Target, the regulator of ribonuclease activity B domain-containing protein from Caryophanon: MTTFPQDEDGLVLQELADEGVDFNVLHDIDFFVGAPSEKAANDIKAAIEEADFSAEVAFDEEVNDWTVFVYVSAHLDYDILKEIQETLDALAKPYDGFSDGWAVLLPEQE

Starting nanobody (VHH), numbered sequentially along the chain: QVQLVESGGGLVQPGGSLRLSCAASGSISGLFLTGWYRQAPGKQRELVAHIYRGGVAKYADSVKGRFTISRDNAKNTVYLQMNSLKPEDTAVYYCNEARVAFAGPGGGGIGPPPSWGQGTQVTVSS

Here is the predicted structure of the unmutated complex.
């Protein structure tokens, strides 16, 4: 039985645990950083890359917003996820950007 | 509910090219993450490439540099351009929404398990 905090990250981690995801291996986790302009997105990407993260800027035509995709290999651990999101938020703040969540692919199920 | 149908498979010689199409029954603008998968006989289905709604794409190491995934919202289609095909690329190819767990300030969750279509056969003859 896994106990996670009852916030957005904790609820999704609980669902991953319920799906039988292996928390003892590294996962490829995509983090999202919102930016108010193309210039801000590129400045945020540069700051993130200076911090040794891999990043890519995209324009999401559906919401008409700039997003920085940040690629991290890490364990699906509540404290790790919070630390990364806080770091990305701090790197984005000088450019009016913000941490906007994370996603991970589920393994194929038979 | 958007339905996805694969097409464009066939028989090609090594070094040849094919373009697979993943045609949607409706708008693909609501598809957050779409993937191309393949399954060779006796093997597990594997992710070949995936593309986020914003156009960011990622590839399996085995196809990097040879395959390109793309979206065309006007045609409601996701494509897989396959170049420099090898016999080991022989498989049934499937497209589907990728199942993701997502968390953000507005909430989160896990998508439903995907249902698979018949796929499209790609055969690279040696």
């Amino acid at each position: 039985m896994t106990t996670f905090p009852q916030d957005e990250d904790g609820l999704v981690l609980q669902e991953l645990a319920d799906e039988g995801v292996d928390f003892n291996v590294l996962h490829d986790i995509d983090f999202f950083v919102g930016a108010p302009s193309e210039k801000a997105a590129n400045d945020i990407k540069a700051a993130i890359e200076e911090a040794d993260f891999s990043a890519e800027v995209a324009f999401d035509e559906e919401v008409n917003d700039w997003t920085v995709f940040v690629y991290v290999s890490a364990h699906l651990d509540y404290d790790i996820l919070k630390e990364i999101q806080e770091t990305l938020d701090a790197l984005a703040k000088p450019y009016d950007g913000f941490s906007d969540g994370w996603a991970v692919l589920l393994p194929e199920q038979e | 509910q958007v339905q996805l149908v694969e097409s464009g498979g066939g028989l090609v010689q090594p070094g040849g090219s094919l373009r697979l199409s993943c045609a949607a029954s409706g708008s693909i603008s609501g598809l957050f993450l779409t993937g191309w998968y393949r399954q060779a006989p006796g093997k597990q289905r594997e992710l070949v490439a995936h593309i986020y709604r914003g156009g960011v794409a990622k590839y399996a190491d085995s196809v990097k540099g040879r395959f390109t995934i793309s979206r065309d919202n006007a045609k409601n289609t996701v494509y897989l351009q396959m170049n420099s095909l090898k016999p080991e690329d022989t498989a049934v190819y499937y497209c589907n929404e990728a199942r993701v767990a997502f968390a953000g300030p507005g909430g989160g969750g896990i998508g439903p398990p995907p249902s698979w279509g018949q796929g499209t056969q790609v055969t690279v003859s040696s």

All structures and outcomes below were computed, and none was measured by experiment.

## Variant 1: A103V

A103V in CDR3 was predicted to be affinity-neutral, so the starting design remained the current lead. Valine kept alanine's packing on target V12 and W102 and its backbone hydrogen bond to W102. It also reached target E8, without evident benefit.

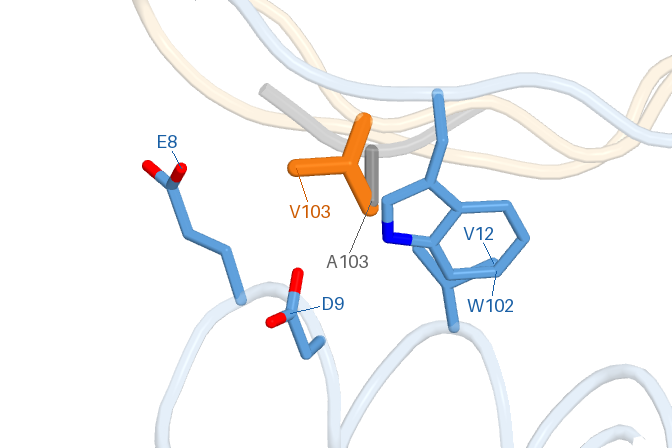
A103V, with the old side chain in gray, the new one in orange and target E8, D9, V12 and W102 in blue. Here and below, any dashes link polar atoms that lie close in one sampled model; the text goes by what most predictions agree on, which may be fewer bonds.

## Variant 2: F32I

The CDR1 variant F32I looked like a worse binder than the current lead in the predictions. The binder's phenylalanine had packed against the target's own F32, whereas isoleucine made no stable contact. That loss alone did not establish the cause of the decline.

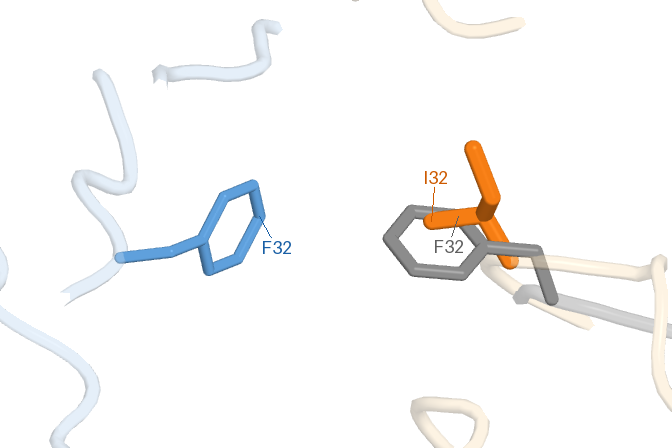
Binder F32I and target F32.

## Variant 3: I110K

With I110K in CDR3, the modelled complex was likely looser. Isoleucine had packed on target E15, L16 and L106, with a backbone hydrogen bond to E15. Lysine kept only L106 and formed a salt bridge with target E19, while binder A101 gained contact with L106. The charge pair apparently could not replace the lost hold on the helix.

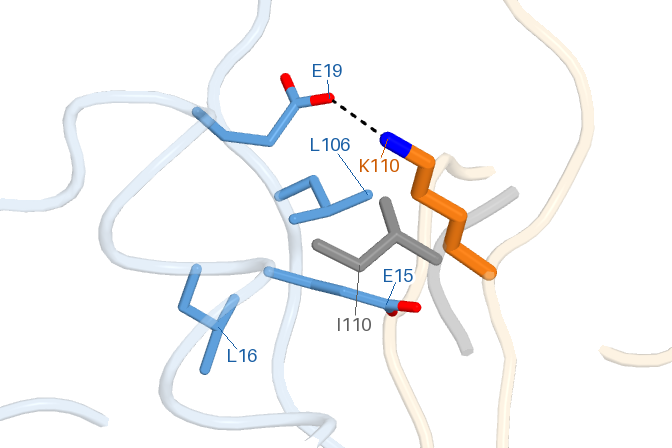
I110K with target E15, L16, E19 and L106.

## Variant 4: F32E

F32E in CDR1 had a neutral influence on predicted binding. Like isoleucine, glutamate lost the contact with target F32. That contact therefore seemed dispensable, and the contacts did not explain why the two mutations fared differently.

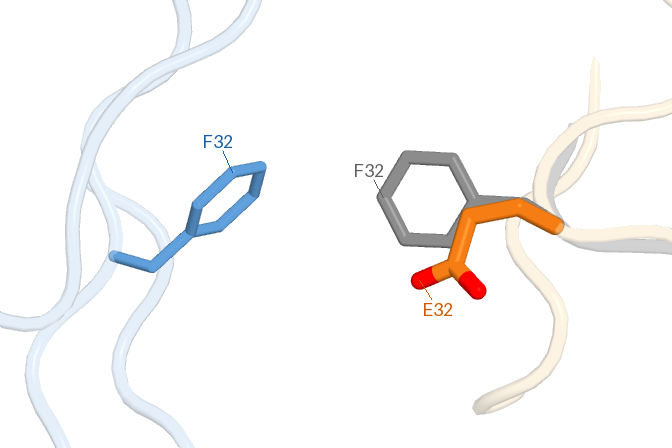
Binder F32E and target F32.

## Variant 5: Y52V

The CDR2 variant Y52V was expected to bind less tightly than the current lead. Tyrosine had hydrogen-bonded to target D30 and packed on D30, F32 and F69. Valine retained only F69, probably because it was too short to span these strand residues.

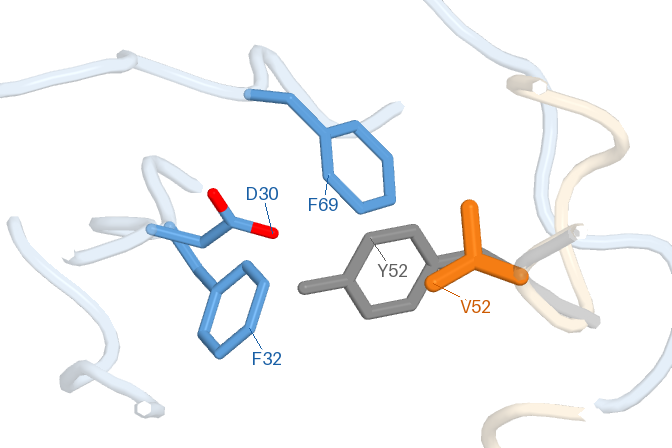
Y52V with target D30, F32 and F69.

## Variant 6: S29R

The computed annotation for S29R in CDR1 was affinity-neutral. Serine had only grazed target E62, while arginine hydrogen-bonded to the backbone of target E61. A bond to this loop may have gained little over bonding to water.

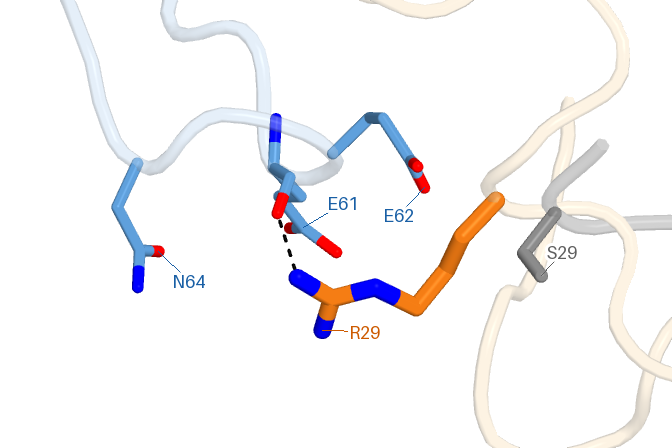
S29R with target E61, E62 and N64.

## Variant 7: I110L

The CDR3 variant I110L was modelled as neither a better nor a worse binder than the current lead. Leucine traded packing on target L16 for E19, but kept L106 and both the packing and backbone hydrogen bond at E15. Set beside lysine, this suggested that a hydrophobic side chain preserving the E15 contacts was sufficient.

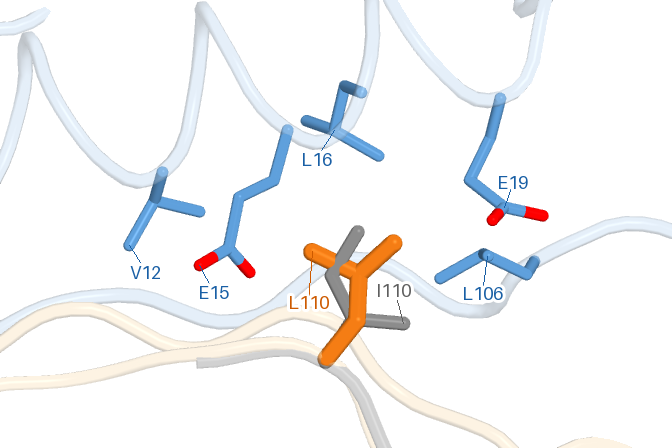
I110L with target V12, E15, L16, E19 and L106.

## Variant 8: G108A

The predicted complex bearing G108A in CDR3 was likely no different in strength. Glycine had brushed target V12. The new methyl group packed on target E8, as did binder A103, but nonpolar contact with this charged residue seemed to offer little.

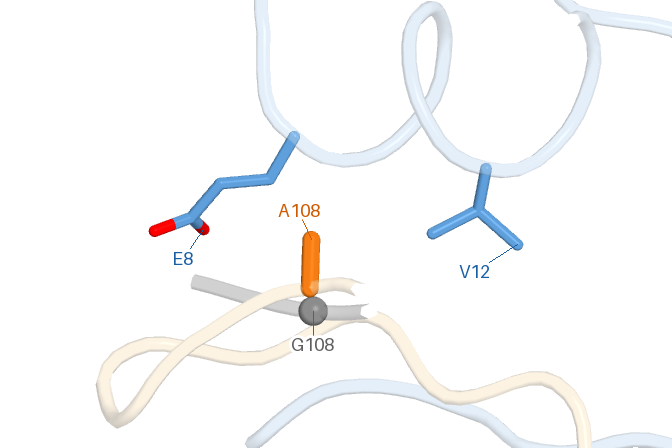
G108A with target E8 and V12.

## Variant 9: G54P

G54P in CDR2 favored predicted binding, and this variant became the current lead. Glycine had made only glancing contact with target A58, F59 and D60, whereas proline packed on D60 and F69. Its ring plausibly filled space against the strands while stiffening the binder's loop.

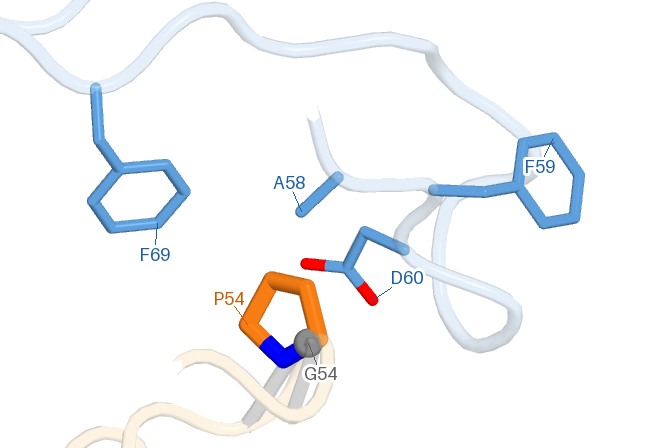
G54P with target A58, F59, D60 and F69.

## Variant 10: A103V

Added to the G54P lead, A103V was expected to bind far less tightly. Valine again kept the target V12 and W102 contacts and added E8. Elsewhere, binder F102 gained packing on target A103, and binder V56 lost target E56. These shifts did not clearly account for so large a drop from a previously neutral mutation.

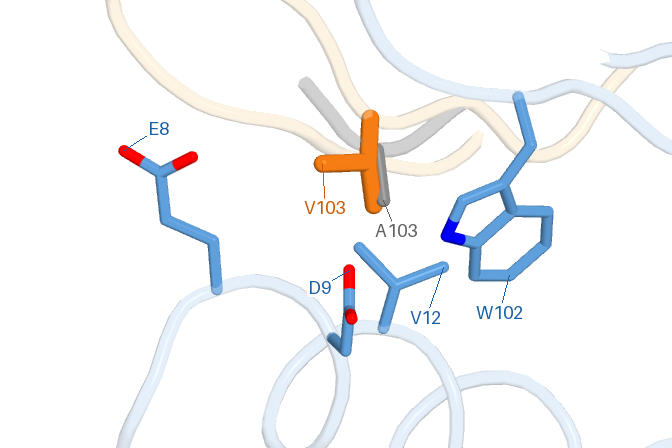
A103V with target E8, D9, V12 and W102.

## Variant 11: Y52H

Y52H in CDR2 was predicted to be strongly affinity-reducing. Histidine kept the hydrogen bond to target D30 and packing on F69, but lost packing on D30 and F32. Binder F102 gained contact with target A103. Valine had lost the same packing, suggesting that tyrosine's broad ring mattered, although the contacts did not explain histidine's steeper fall.

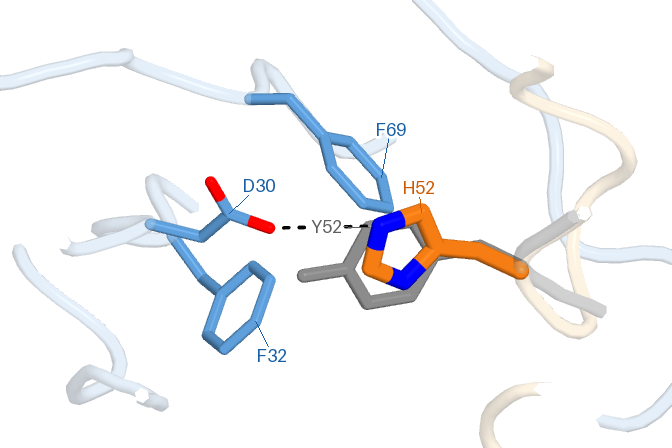
Y52H with target D30, F32 and F69.

## Variant 12: R99L

The CDR3 variant R99L looked like a weaker binder than the current lead when modelled. Leucine preserved the packing and backbone hydrogen bond with target L106, but could not make arginine's salt bridge to target E19. That charge pair was the likely missing contribution.

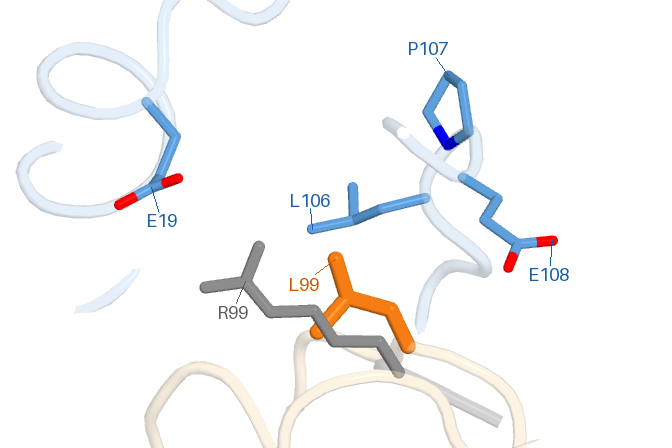
R99L with target E19, L106, P107 and E108.

## Variant 13: P105G

With P105G in CDR3, the computed complex was likely about as tight as before. Proline had packed on target D100, while glycine only skimmed D100 and E8. Binder G106 and G107 gained backbone hydrogen bonds to target E8, so a more flexible loop may have compensated for the lost packing.

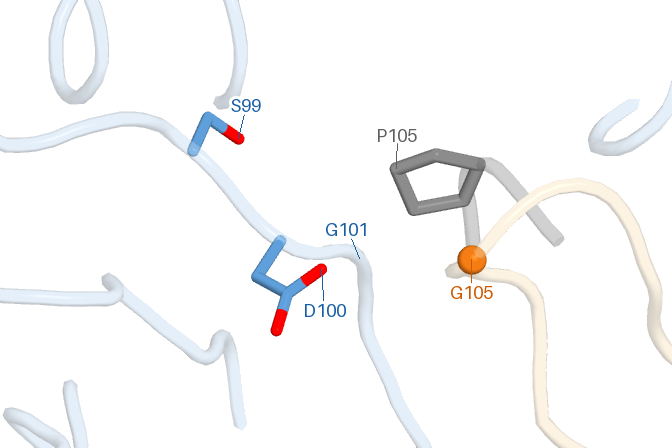
P105G with target S99, D100 and G101.

## Variant 14: R53I

R53I in CDR2 strongly disfavored predicted binding. Arginine had formed a salt bridge with target D60 and packed on E62, whereas isoleucine made no lasting contact. Binder Y52 and P54 also lost packing on target D30 and D60, respectively, though binder F102 gained target A103. Arginine appeared to anchor its whole loop against this acidic patch.

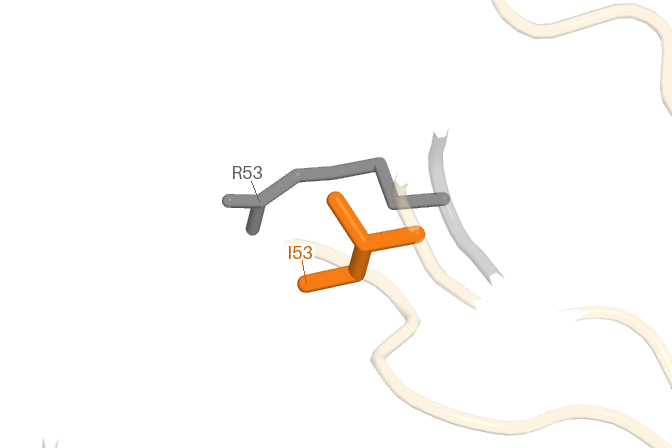
R53I, with the old binder laid onto the new pose and no target residue close enough to be drawn.

## Variant 15: A101H

The CDR3 variant A101H was expected to bind much less tightly than the current lead. Histidine kept alanine's packing on target L16 and backbone hydrogen bond to V104, adding V12, E15 and L106. However, binder I110 lost target L16, and binder A103 moved from target V12 to E8. The bulky ring probably crowded its neighbors away from the helix's hydrophobic residues.

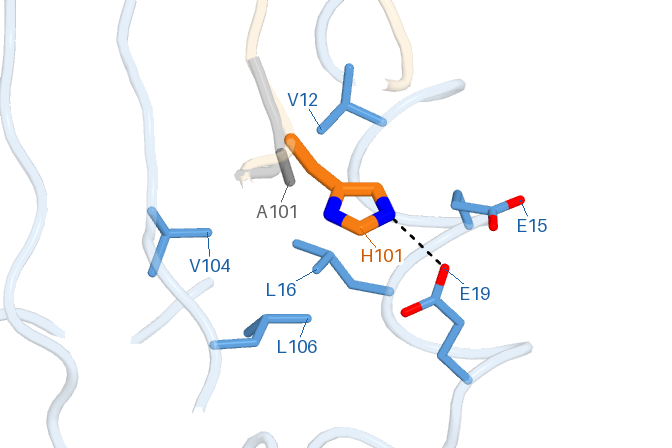
A101H with target V12, E15, L16, E19, V104 and L106.

## Variant 16: P54F

The computed annotation for P54F in CDR2 was affinity-reducing. Phenylalanine packed on target D60 and F69, just as proline had, so the contacts did not explain the decline. Proline's advantage over both glycine and phenylalanine may have come from its compact, rigid ring.

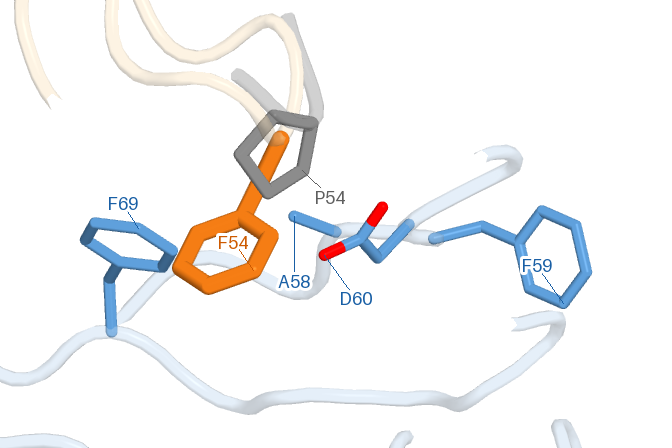
P54F with target A58, F59, D60 and F69.

## Variant 17: L33F

In the predictions, the CDR1 variant L33F looked like a far worse binder than the current lead. Leucine had packed on target L105, while phenylalanine merely brushed target A103. Binder F102 gained contact with that alanine, and framework W116 lost target E108. The larger ring may have fitted poorly and shifted the binder.

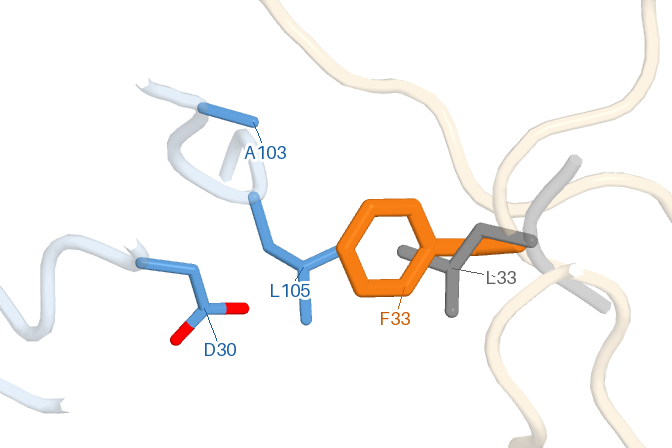
L33F with target D30, A103 and L105.

## Variant 18: V100M

With V100M in CDR3, the modelled complex was likely tighter, and this variant became the current lead. Valine had packed on target L105, whereas methionine lay lightly along target A103, V104, L105 and L106. Its flexible side chain may have suited this hydrophobic stretch, but such faint contacts did not clearly explain the gain.

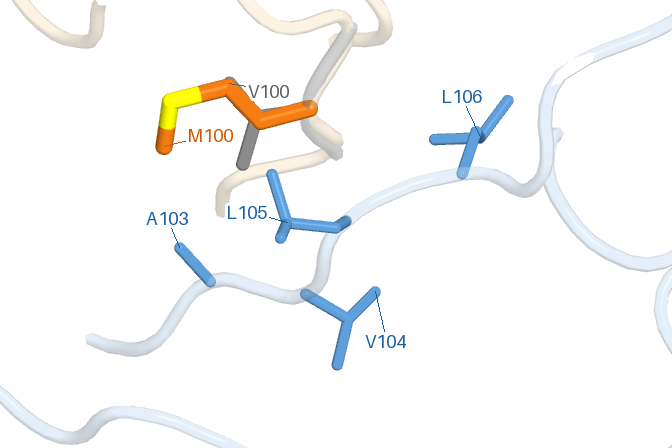
V100M with target A103, V104, L105 and L106.

## Variant 19: A103V

On the lead carrying G54P and V100M, A103V had a neutral influence on predicted binding and was not kept. Valine once more added target E8 to the V12 and W102 contacts. The same local contacts had thus accompanied different outcomes on different backgrounds, never an improvement.

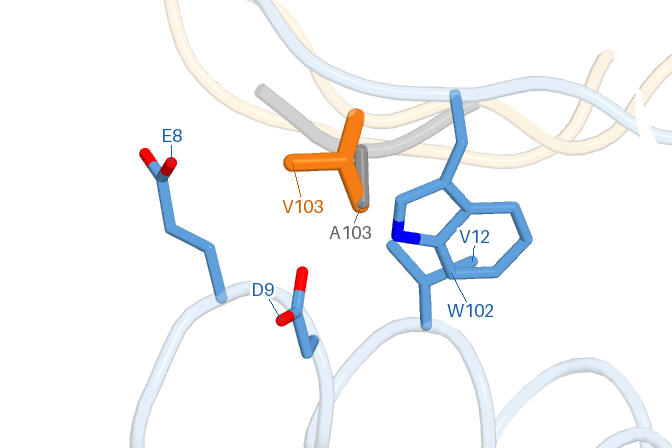
A103V with target E8, D9, V12 and W102.

## Final design and target preferences

The best design carried G54P and V100M. It was predicted to bind far better than the start, with a confidently modelled interface.

Final sequence: QVQLVESGGGLVQPGGSLRLSCAASGSISGLFLTGWYRQAPGKQRELVAHIYRPGVAKYADSVKGRFTISRDNAKNTVYLQMNSLKPEDTAVYYCNEARMAFAGPGGGGIGPPPSWGQGTQVTVSS

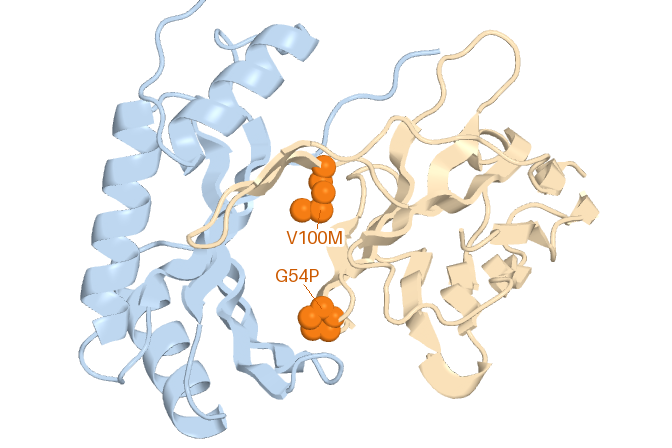
The final complex, with the target in pale blue, the binder in pale orange and the side chains at P54 and M100 as orange spheres.

In CDR2, the predictions favored a broad aromatic tyrosine at 52 over target D30, F32 and F69, a positively charged arginine at 53 against target D60, and a compact proline at 54 on target D60 and F69.

In CDR3, binder R99, A101 and A103 made backbone hydrogen bonds to target L106, V104 and W102, respectively. Around this pairing, the predictions favored arginine at 99 for target E19, methionine at 100, small side chains at 101 and 103 facing the helix, and isoleucine or leucine at 110. Leucine at CDR1 position 33 suited target L105. Framework Y37, R45 and W116 contacted target E108 or E110, but were not varied.

Binder positions 29, 105 and 108 tolerated the mutations tried, and position 32 accepted glutamate but not isoleucine. The predictions argued against removing either arginine at 53 or 99, shrinking Y52, placing lysine at 110, or introducing bulky rings at 33, 54 or 101. Extra contacts alone were a poor guide to predicted affinity, especially when they displaced existing ones.